Editing a nanobody against a Corynebacterium YCII-related domain-containing protein

Target, the YCII-related domain-containing protein: MKYFAVHYQYADESPEIVALRPVHREWLAALGAADQLVGSGPYTDGQGGALIIIRLPETATVSDAEELMDEDPFSREKALEGRSIREWNPVLNVFRSPDEDLN

Starting nanobody, numbered sequentially rather than by an antibody scheme: DVQLVESGGGLVQPGGSLRLSCAASGRTAGLIAMGWFRQAPGKEREFVVAITFGGSTKDAVSLEGRFTISRDNAKNTVYLQINSLRPEDTAVYYCASGRYLGRSSLPLPEGYDYWGQGTLVTVSS

Predicted starting complex, target first:
């Protein structure tokens, strides 16, 4: 599996983000069920934004991750102030893996 | 497991219209991409159209927009509306579904994890 760190930029109290959050979470749940989501959450330092960790097949590129994240309601409705995606290596990982949770 | 069951195929006259359905059952929560392929006798399987969970669509350019896909996420069902039917549209139509691996993967059969058994559409000459 190849992992990507997705950084979202948006204002902490953005009304547009708040309005879209339910459909954004539905989309994230679908990614989770497809074993494509590792974790997601907002930054808590008052500056807004979020971190989302995804995984794709070993042959995937950053361009594939960009196309996946373009389907997020936040991206489709142009609610984000910015987004950056970088390939990430989970050298030490204490999150549950799909293999450990599924038999 | 996911099961995909197509319906709505049959015999139609040239110029007519037909609506196909594909119902997904089982572990459907991760079905982000859903699409239609077709295979005419002696031909390779051909991409027709696909739709994502969020409503993005991609269609085969060669089909000139005659094929329209829609999706009901609550029912885990996709529909294919085929208009202006031609004899060359005669084929077995297959529903496919799975993860979303990017827009460039939507036309590729290997991008889909699950397949239906197909429904036959025959356009009489």
């Amino acid at each position: 599996m190849k992992y990507f760190a997705v950084h979202y930029q948006y204002a902490d109290e953005s009304p547009e983000i708040v309005a879209l959050r339910p459909v954004h979470r539905e989309w994230l749940a679908a990614l989770g069920a497809a074993d494509q989501l590792v974790g997601s959450g907002p930054y808590t330092d008052g500056q807004g934004g979020a971190l989302i960790i995804i995984r794709l097949p070993e042959t995937a590129t950053v361009s594939d991750a960009e196309e996946l994240m373009d389907e997020d309601p936040f991206s489709r409705e142009k609610a984000l102030e910015g987004r950056s995606i970088r390939e990430w290596n989970p050298v030490l990982n204490v999150f549950r893996s799909p293999d450990e949770d599924l038999n | 497991d996911v099961q995909l069951v197509e319906s709505g195929g049959g015999l139609v006259q040239p110029g007519g219209s037909l609506r196909l359905s594909c119902a997904a059952s089982g572990r459907t929560a991760g079905l982000i991409a859903m699409g239609w392929f077709r295979q005419a006798p002696g031909k390779e399987r051909e991409f027709v159209v696909a739709i994502t969970f969020g409503g993005s669509t991609k269609d085969a350019v060669s089909l000139e927009g005659r094929f329209t896909i829609s999706r009901d996420n609550a029912k885990n069902t996709v529909y294919l509306q085929i208009n202006s039917l031609r004899p060359e549209d005669t084929a077995v139509y297959y529903c496919a579904s799975g993860r979303y691996l990017g827009r460039s993967s939507l036309p590729l059969p290997e991008g889909y994890d699950y397949w239906g058994q197909g429904t036959l559409v025959t356009v009489s000459s």

The structures and binding effects described here, however plausible, are computed predictions and have not been measured.

1. What do I32L+F53Y, in the binder's CDR1 and CDR2, do to the starting design? Prediction: The pair is favored by the calculation and becomes the current lead. L32 keeps the isoleucine's contacts with target A30 and L31 and adds A34, while Y53 still rests on target W27 and now reaches A30. Fuller coverage of this nonpolar helical face may explain the gain, though neither edit can be credited alone.

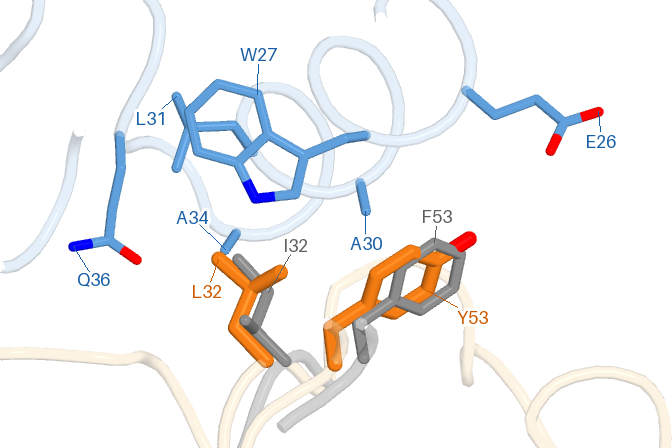
I32L+F53Y near target W27, A30, L31 and A34, with old side chains gray, new ones orange and target residues blue. Only one of the repeated predictions is pictured each time, with dashes for its possible hydrogen bonds; the discussion ignores those that don't recur across predictions.

2. How does G30P in CDR1 compare with the current lead? Prediction: It is strongly disfavored. Binder G30 only grazes target A30, A33 and A34, and with proline there the nanobody cannot be placed reliably. The ring may crowd the helix or restrict a loop shape that glycine allows.

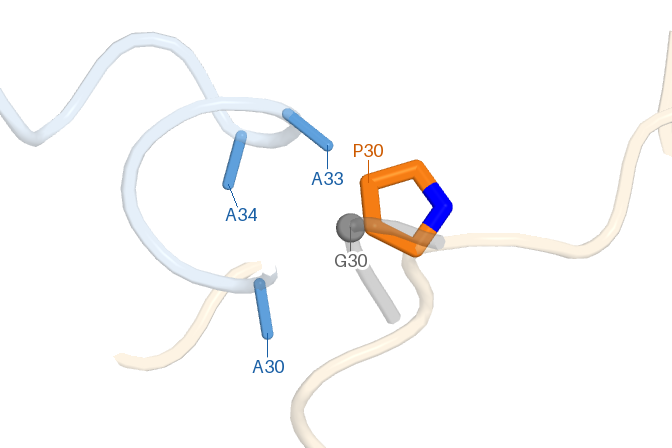
G30P beside target A30, A33 and A34.

3. What follows from T52Y+S56W in CDR2? Prediction: The calculation heavily disfavors them. Binder T52 and S56 both hydrogen-bond to target E71, and S56 also to R76, whereas the variant has no dependable binding geometry. Large rings may fit poorly where small hydroxyl groups meet these charges, but either edit could be responsible.

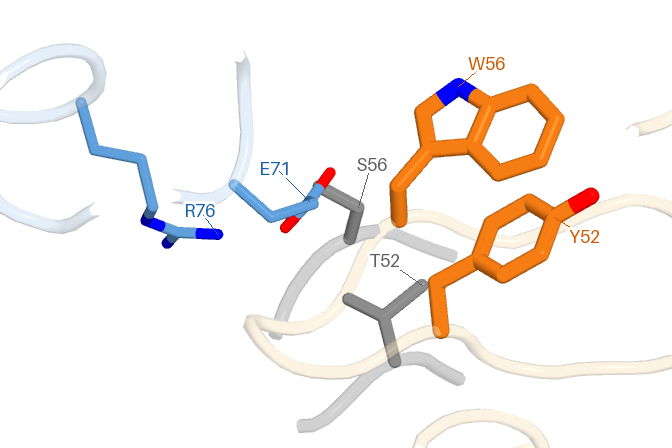
T52Y+S56W with target E71 and R76.

4. How does the binder fare with A29Y+R103K, in CDR1 and CDR3? Prediction: This step is disfavored. Binder A29 brushes target A30 and A33, and tyrosine brushes only A33. K103 retains both the positive charge and the backbone hydrogen bond to target E67. These small contact changes do not explain the result.

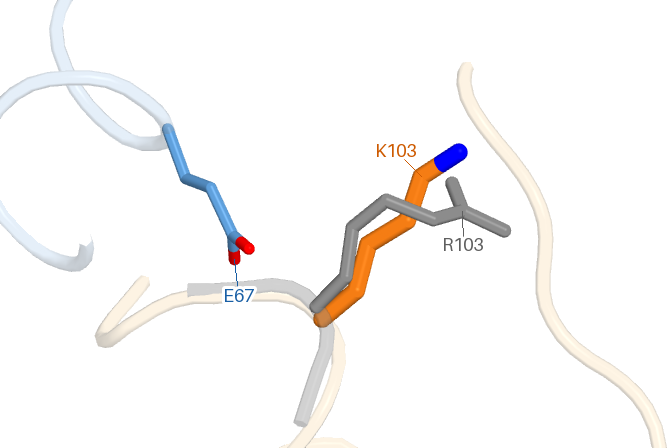
R103K next to target E67.

5. What happens when S56E puts a negative charge in CDR2? Prediction: The calculation favors the edit, and it joins the current lead. Serine's hydrogen bonds to target E71 and R76 give way to a salt bridge with R76, and binder G54 gains a backbone hydrogen bond to target E71. Pairing opposite charges plausibly helps, as may the new backbone bond.

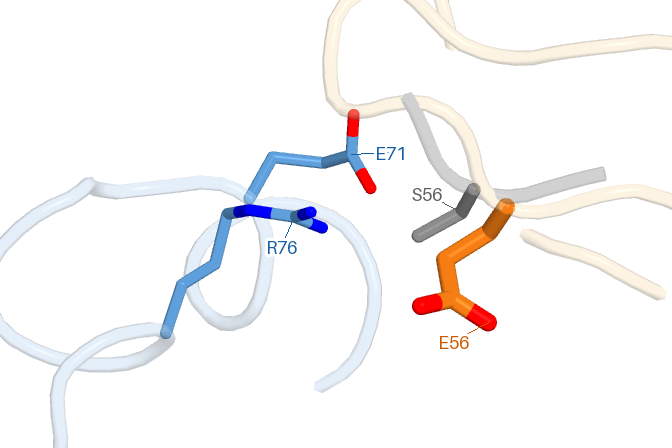
S56E alongside target E71 and R76.

6. What is the effect of R27Y+Y100V, in CDR1 and CDR3? Prediction: They are disfavored by a wide margin. Binder R27 has no consistent target contact, but Y100 lies against target L68 and E71 and makes a backbone hydrogen bond to Q36. No trustworthy bound arrangement emerges for the variant. Losing tyrosine's broad surface is the likelier cause, although it is not isolated.

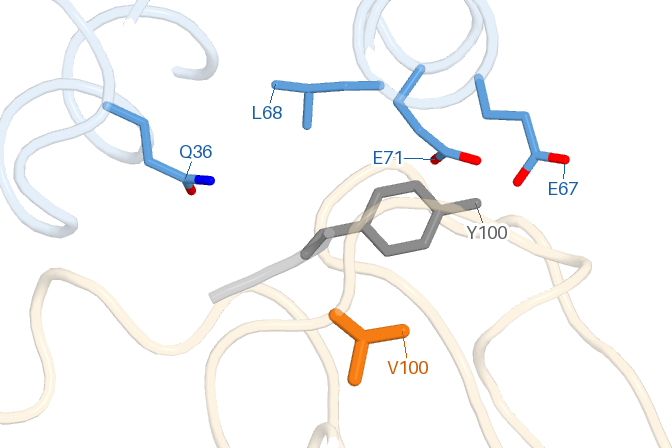
Y100V among target Q36, E67, L68 and E71.

7. And Y100M+R103Q, both in CDR3? Prediction: The combination is strongly disfavored. It replaces the ring that covers target L68 and E71 together with the arginine that lies along target E67, and the nanobody's placement becomes uncertain. Flexible methionine may be a poor substitute for a flat ring, or the positive charge near E67 may matter.

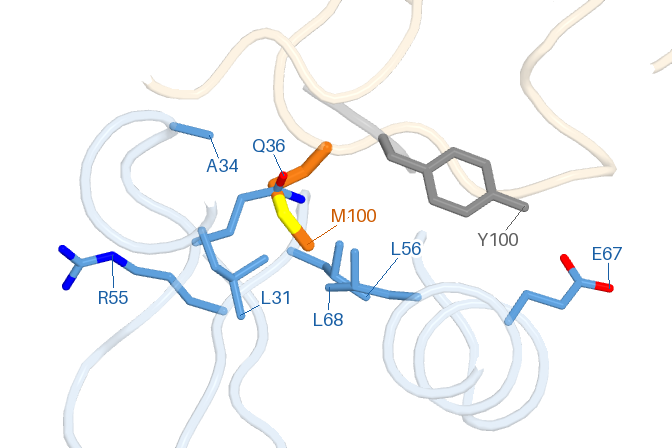
Y100M overlaid on the earlier design's pose, near target Q36, E67 and L68.

8. Where do A29W+G30Y in CDR1 leave the design? Prediction: It is heavily disfavored against the current lead. Binder A29 and G30 skim the helix around target A30 and A33, and the version with two aromatics finds no convincing position on the target. There may be too little room for such bulk.

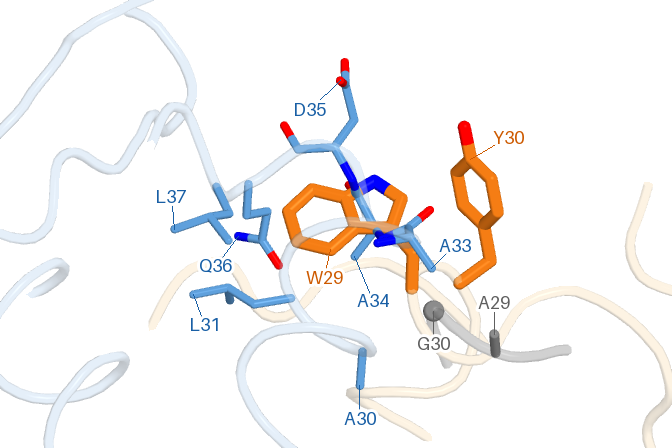
A29W+G30Y overlaid on the earlier design's pose, near target A30, A33 and A34.

9. What comes of G54W+R99T, in CDR2 and CDR3? Prediction: The calculation strongly disfavors this step. In the current lead, G54 makes backbone hydrogen bonds to target E71 and R76, and R99 leans on target A34 and Q36. The variant's complex is too uncertain to interpret, so crowding by tryptophan and lost reach with threonine both remain possible.

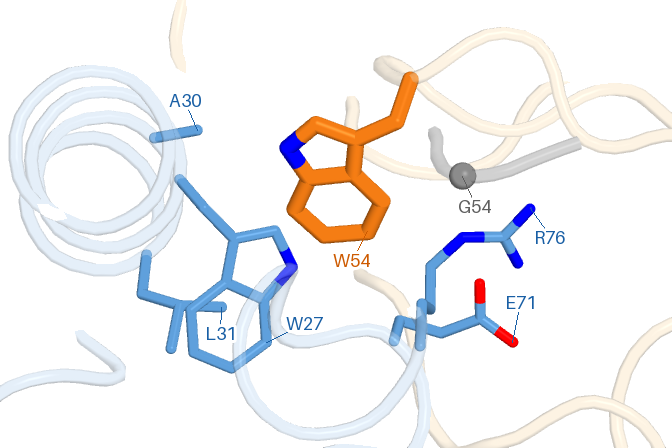
G54W with target W27, E71 and R76.

10. How are G54I+L101V, in CDR2 and CDR3, judged? Prediction: They are greatly disfavored. V101 touches target P57 as leucine did. I54 presses against target E71 and R76 but lacks glycine's backbone hydrogen bonds to them. Trading polar bonds for hydrocarbon beside charged groups could be costly, though the shorter valine may contribute.

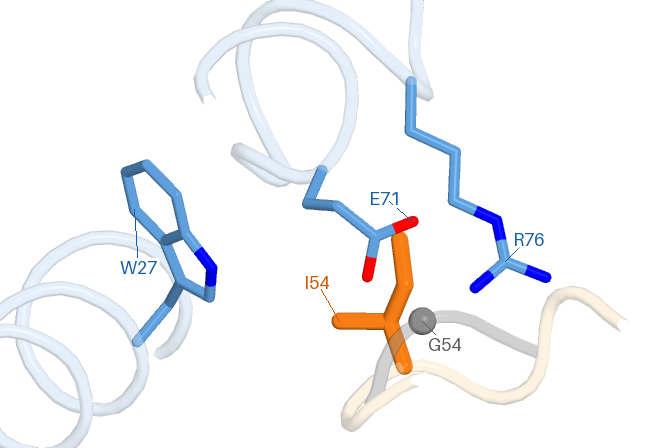
G54I beside target W27, E71 and R76.

11. What about the binder edits L31I+E56S, in CDR1 and CDR2? Prediction: The calculation disfavors them. Neither leucine nor isoleucine at binder position 31 holds a lasting target contact, while the salt bridge from position 56 to target R76 becomes an ordinary hydrogen bond. Losing the charge pair fits step 5, but an effect of isoleucine on the loop cannot be excluded.

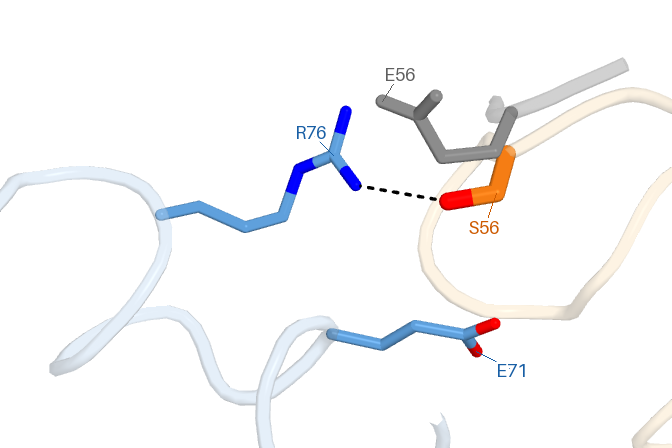
E56S near target E71 and R76.

12. What does R99M in CDR3 do by itself? Prediction: It is strongly disfavored. Arginine rests against target A34 and Q36, and with methionine the bound arrangement is no longer well defined. A long, flexible chain seems insufficient, which suggests a role for arginine's charged end that the contacts do not reveal.

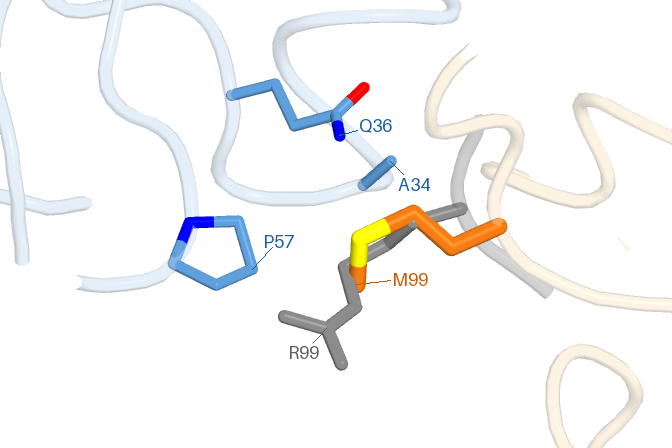
R99M with target A34, Q36 and P57.

13. How do L32M+G102P, in CDR1 and CDR3, turn out? Prediction: The pair is disfavored by a large margin. Binder L32 sits on target A30, L31 and A34, and G102 lightly meets target D64 and E67. The variant cannot be positioned with confidence. Proline may distort CDR3, or methionine may suit the helix less well.

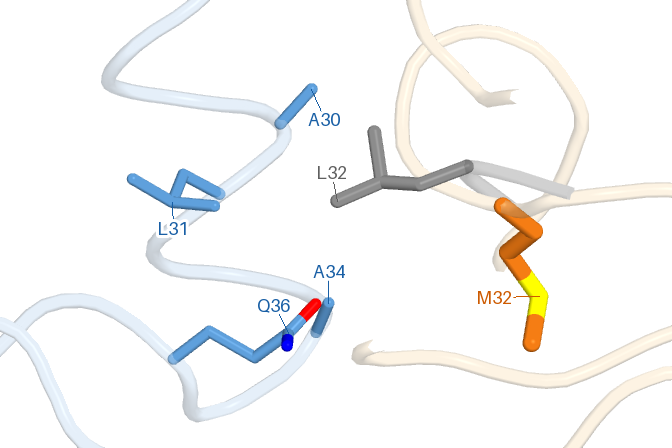
L32M overlaid on the earlier design's pose, by target A30, L31, A34 and Q36.

14. What is the result of G30Q in CDR1? Prediction: The calculation heavily disfavors it. Glutamine turns glycine's glancing contacts into packing against target A33 and A34, and binder S104 gains a backbone hydrogen bond to target E67. The added contacts do not account for the loss, which may reflect a loop that needs glycine.

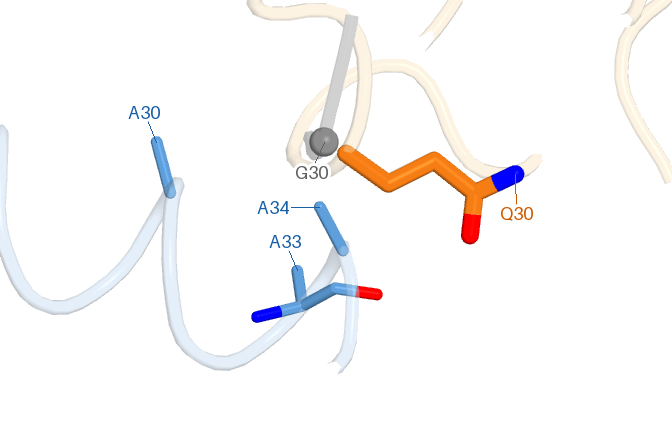
G30Q next to target A30, A33 and A34.

15. What if the edit at that position is G30M? Prediction: This too is strongly disfavored. Methionine settles against target A34, where glycine skimmed A30, A33 and A34. With rigid, polar and nonpolar replacements each disfavored alone, glycine's small size or backbone freedom is probably what counts.

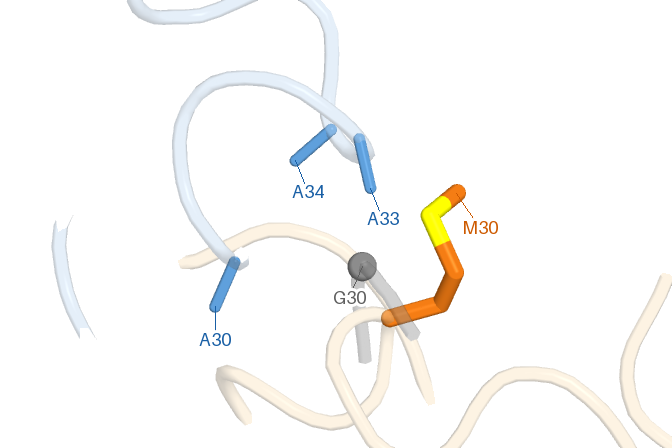
G30M beside target A30, A33 and A34.

16. How does the design respond to G54T+R99T, in CDR2 and CDR3? Prediction: It is greatly disfavored. T54 touches and hydrogen-bonds to target E71 and R76, but of glycine's backbone bonds keeps only the one to R76. Binder E56 adds packing on target R76, while T99 retains target Q36 and loses A34. Either loss might outweigh the new contacts.

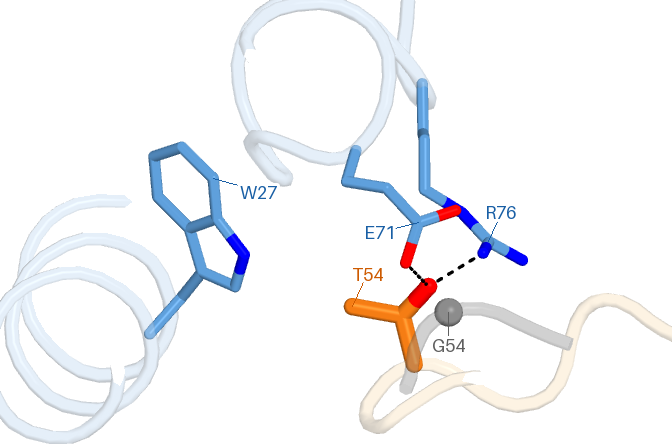
G54T among target W27, E71 and R76.

17. What do E56D+L101F, in CDR2 and CDR3, bring? Prediction: They are favored by the calculation, and both enter the current lead. F101 keeps leucine's contact with target P57 and extends to Q36. The shorter D56 gives up the salt bridge to target R76 and sits near the like-charged E71, which looks unhelpful. The ring's wider contact may more than compensate, but neither edit is tested alone.

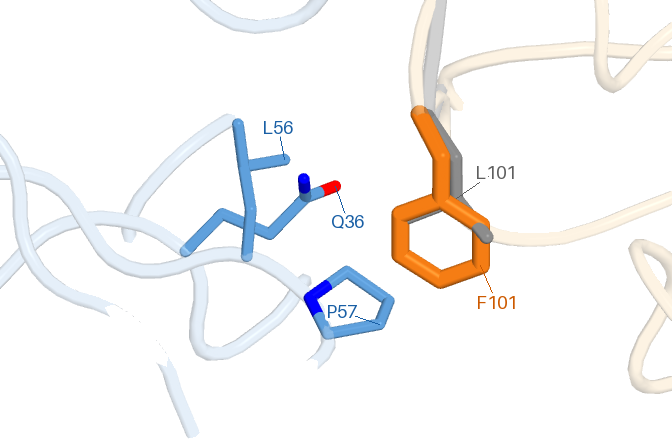
L101F with target Q36, L56 and P57.

18. How does G54L in CDR2 fare alone? Prediction: The calculation strongly disfavors it. Leucine keeps the backbone bonds to target E71 and R76 and packs against both, as well as W27 and P73. Binder D56 gains a salt bridge to target R76, and binder S104 a hydrogen bond to target E67. However, binder Y53 loses its contact with target W27 and its backbone bond to E71, and binder R103 loses its packing on target E67. A side chain here seems to disturb the surrounding fit.

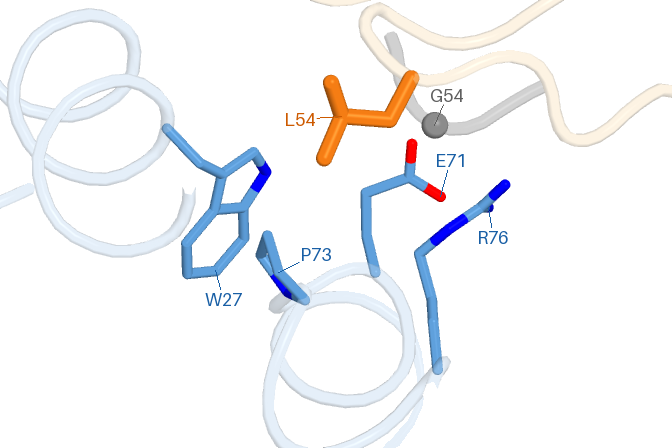
G54L near target W27, E71, P73 and R76.

The best design comes from step 17. It carries I32L+F53Y+S56D+L101F relative to the start, is strongly favored over it by the calculation, and has a confidently predicted interface.

Final sequence: DVQLVESGGGLVQPGGSLRLSCAASGRTAGLLAMGWFRQAPGKEREFVVAITYGGDTKDAVSLEGRFTISRDNAKNTVYLQINSLRPEDTAVYYCASGRYFGRSSLPLPEGYDYWGQGTLVTVSS

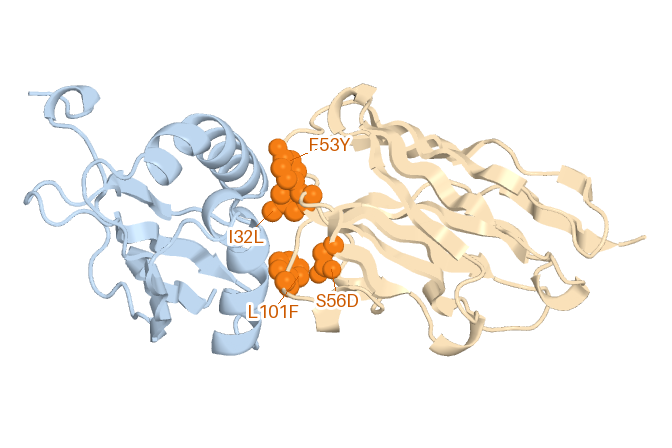
The whole final complex, with the target pale blue, the binder pale orange and side chains that differ from the start as orange spheres.

The predictions favor a binder that covers the target's W27, A30, L31 and A34 with nonpolar and aromatic side chains, here L32 and Y53. In CDR3 they favor R99 against target A34 and Q36, Y100 over target L68 and E71, F101 on target Q36 and P57, and R103 along target E67. Of these choices, only R99 is tested singly.

Around target E71 and R76, the favored designs offer hydrogen bonds from the small T52 and the CDR2 backbone, with an acidic residue at binder position 56. Glutamate there is favored over serine, while aspartate is supported only together with F101.

The predictions argue against replacing binder G30, G54 or R99 and, less directly, against shrinking Y100 or putting large rings at both 52 and 56. Extra contacts gained by replacing either of those glycines do not improve predicted binding.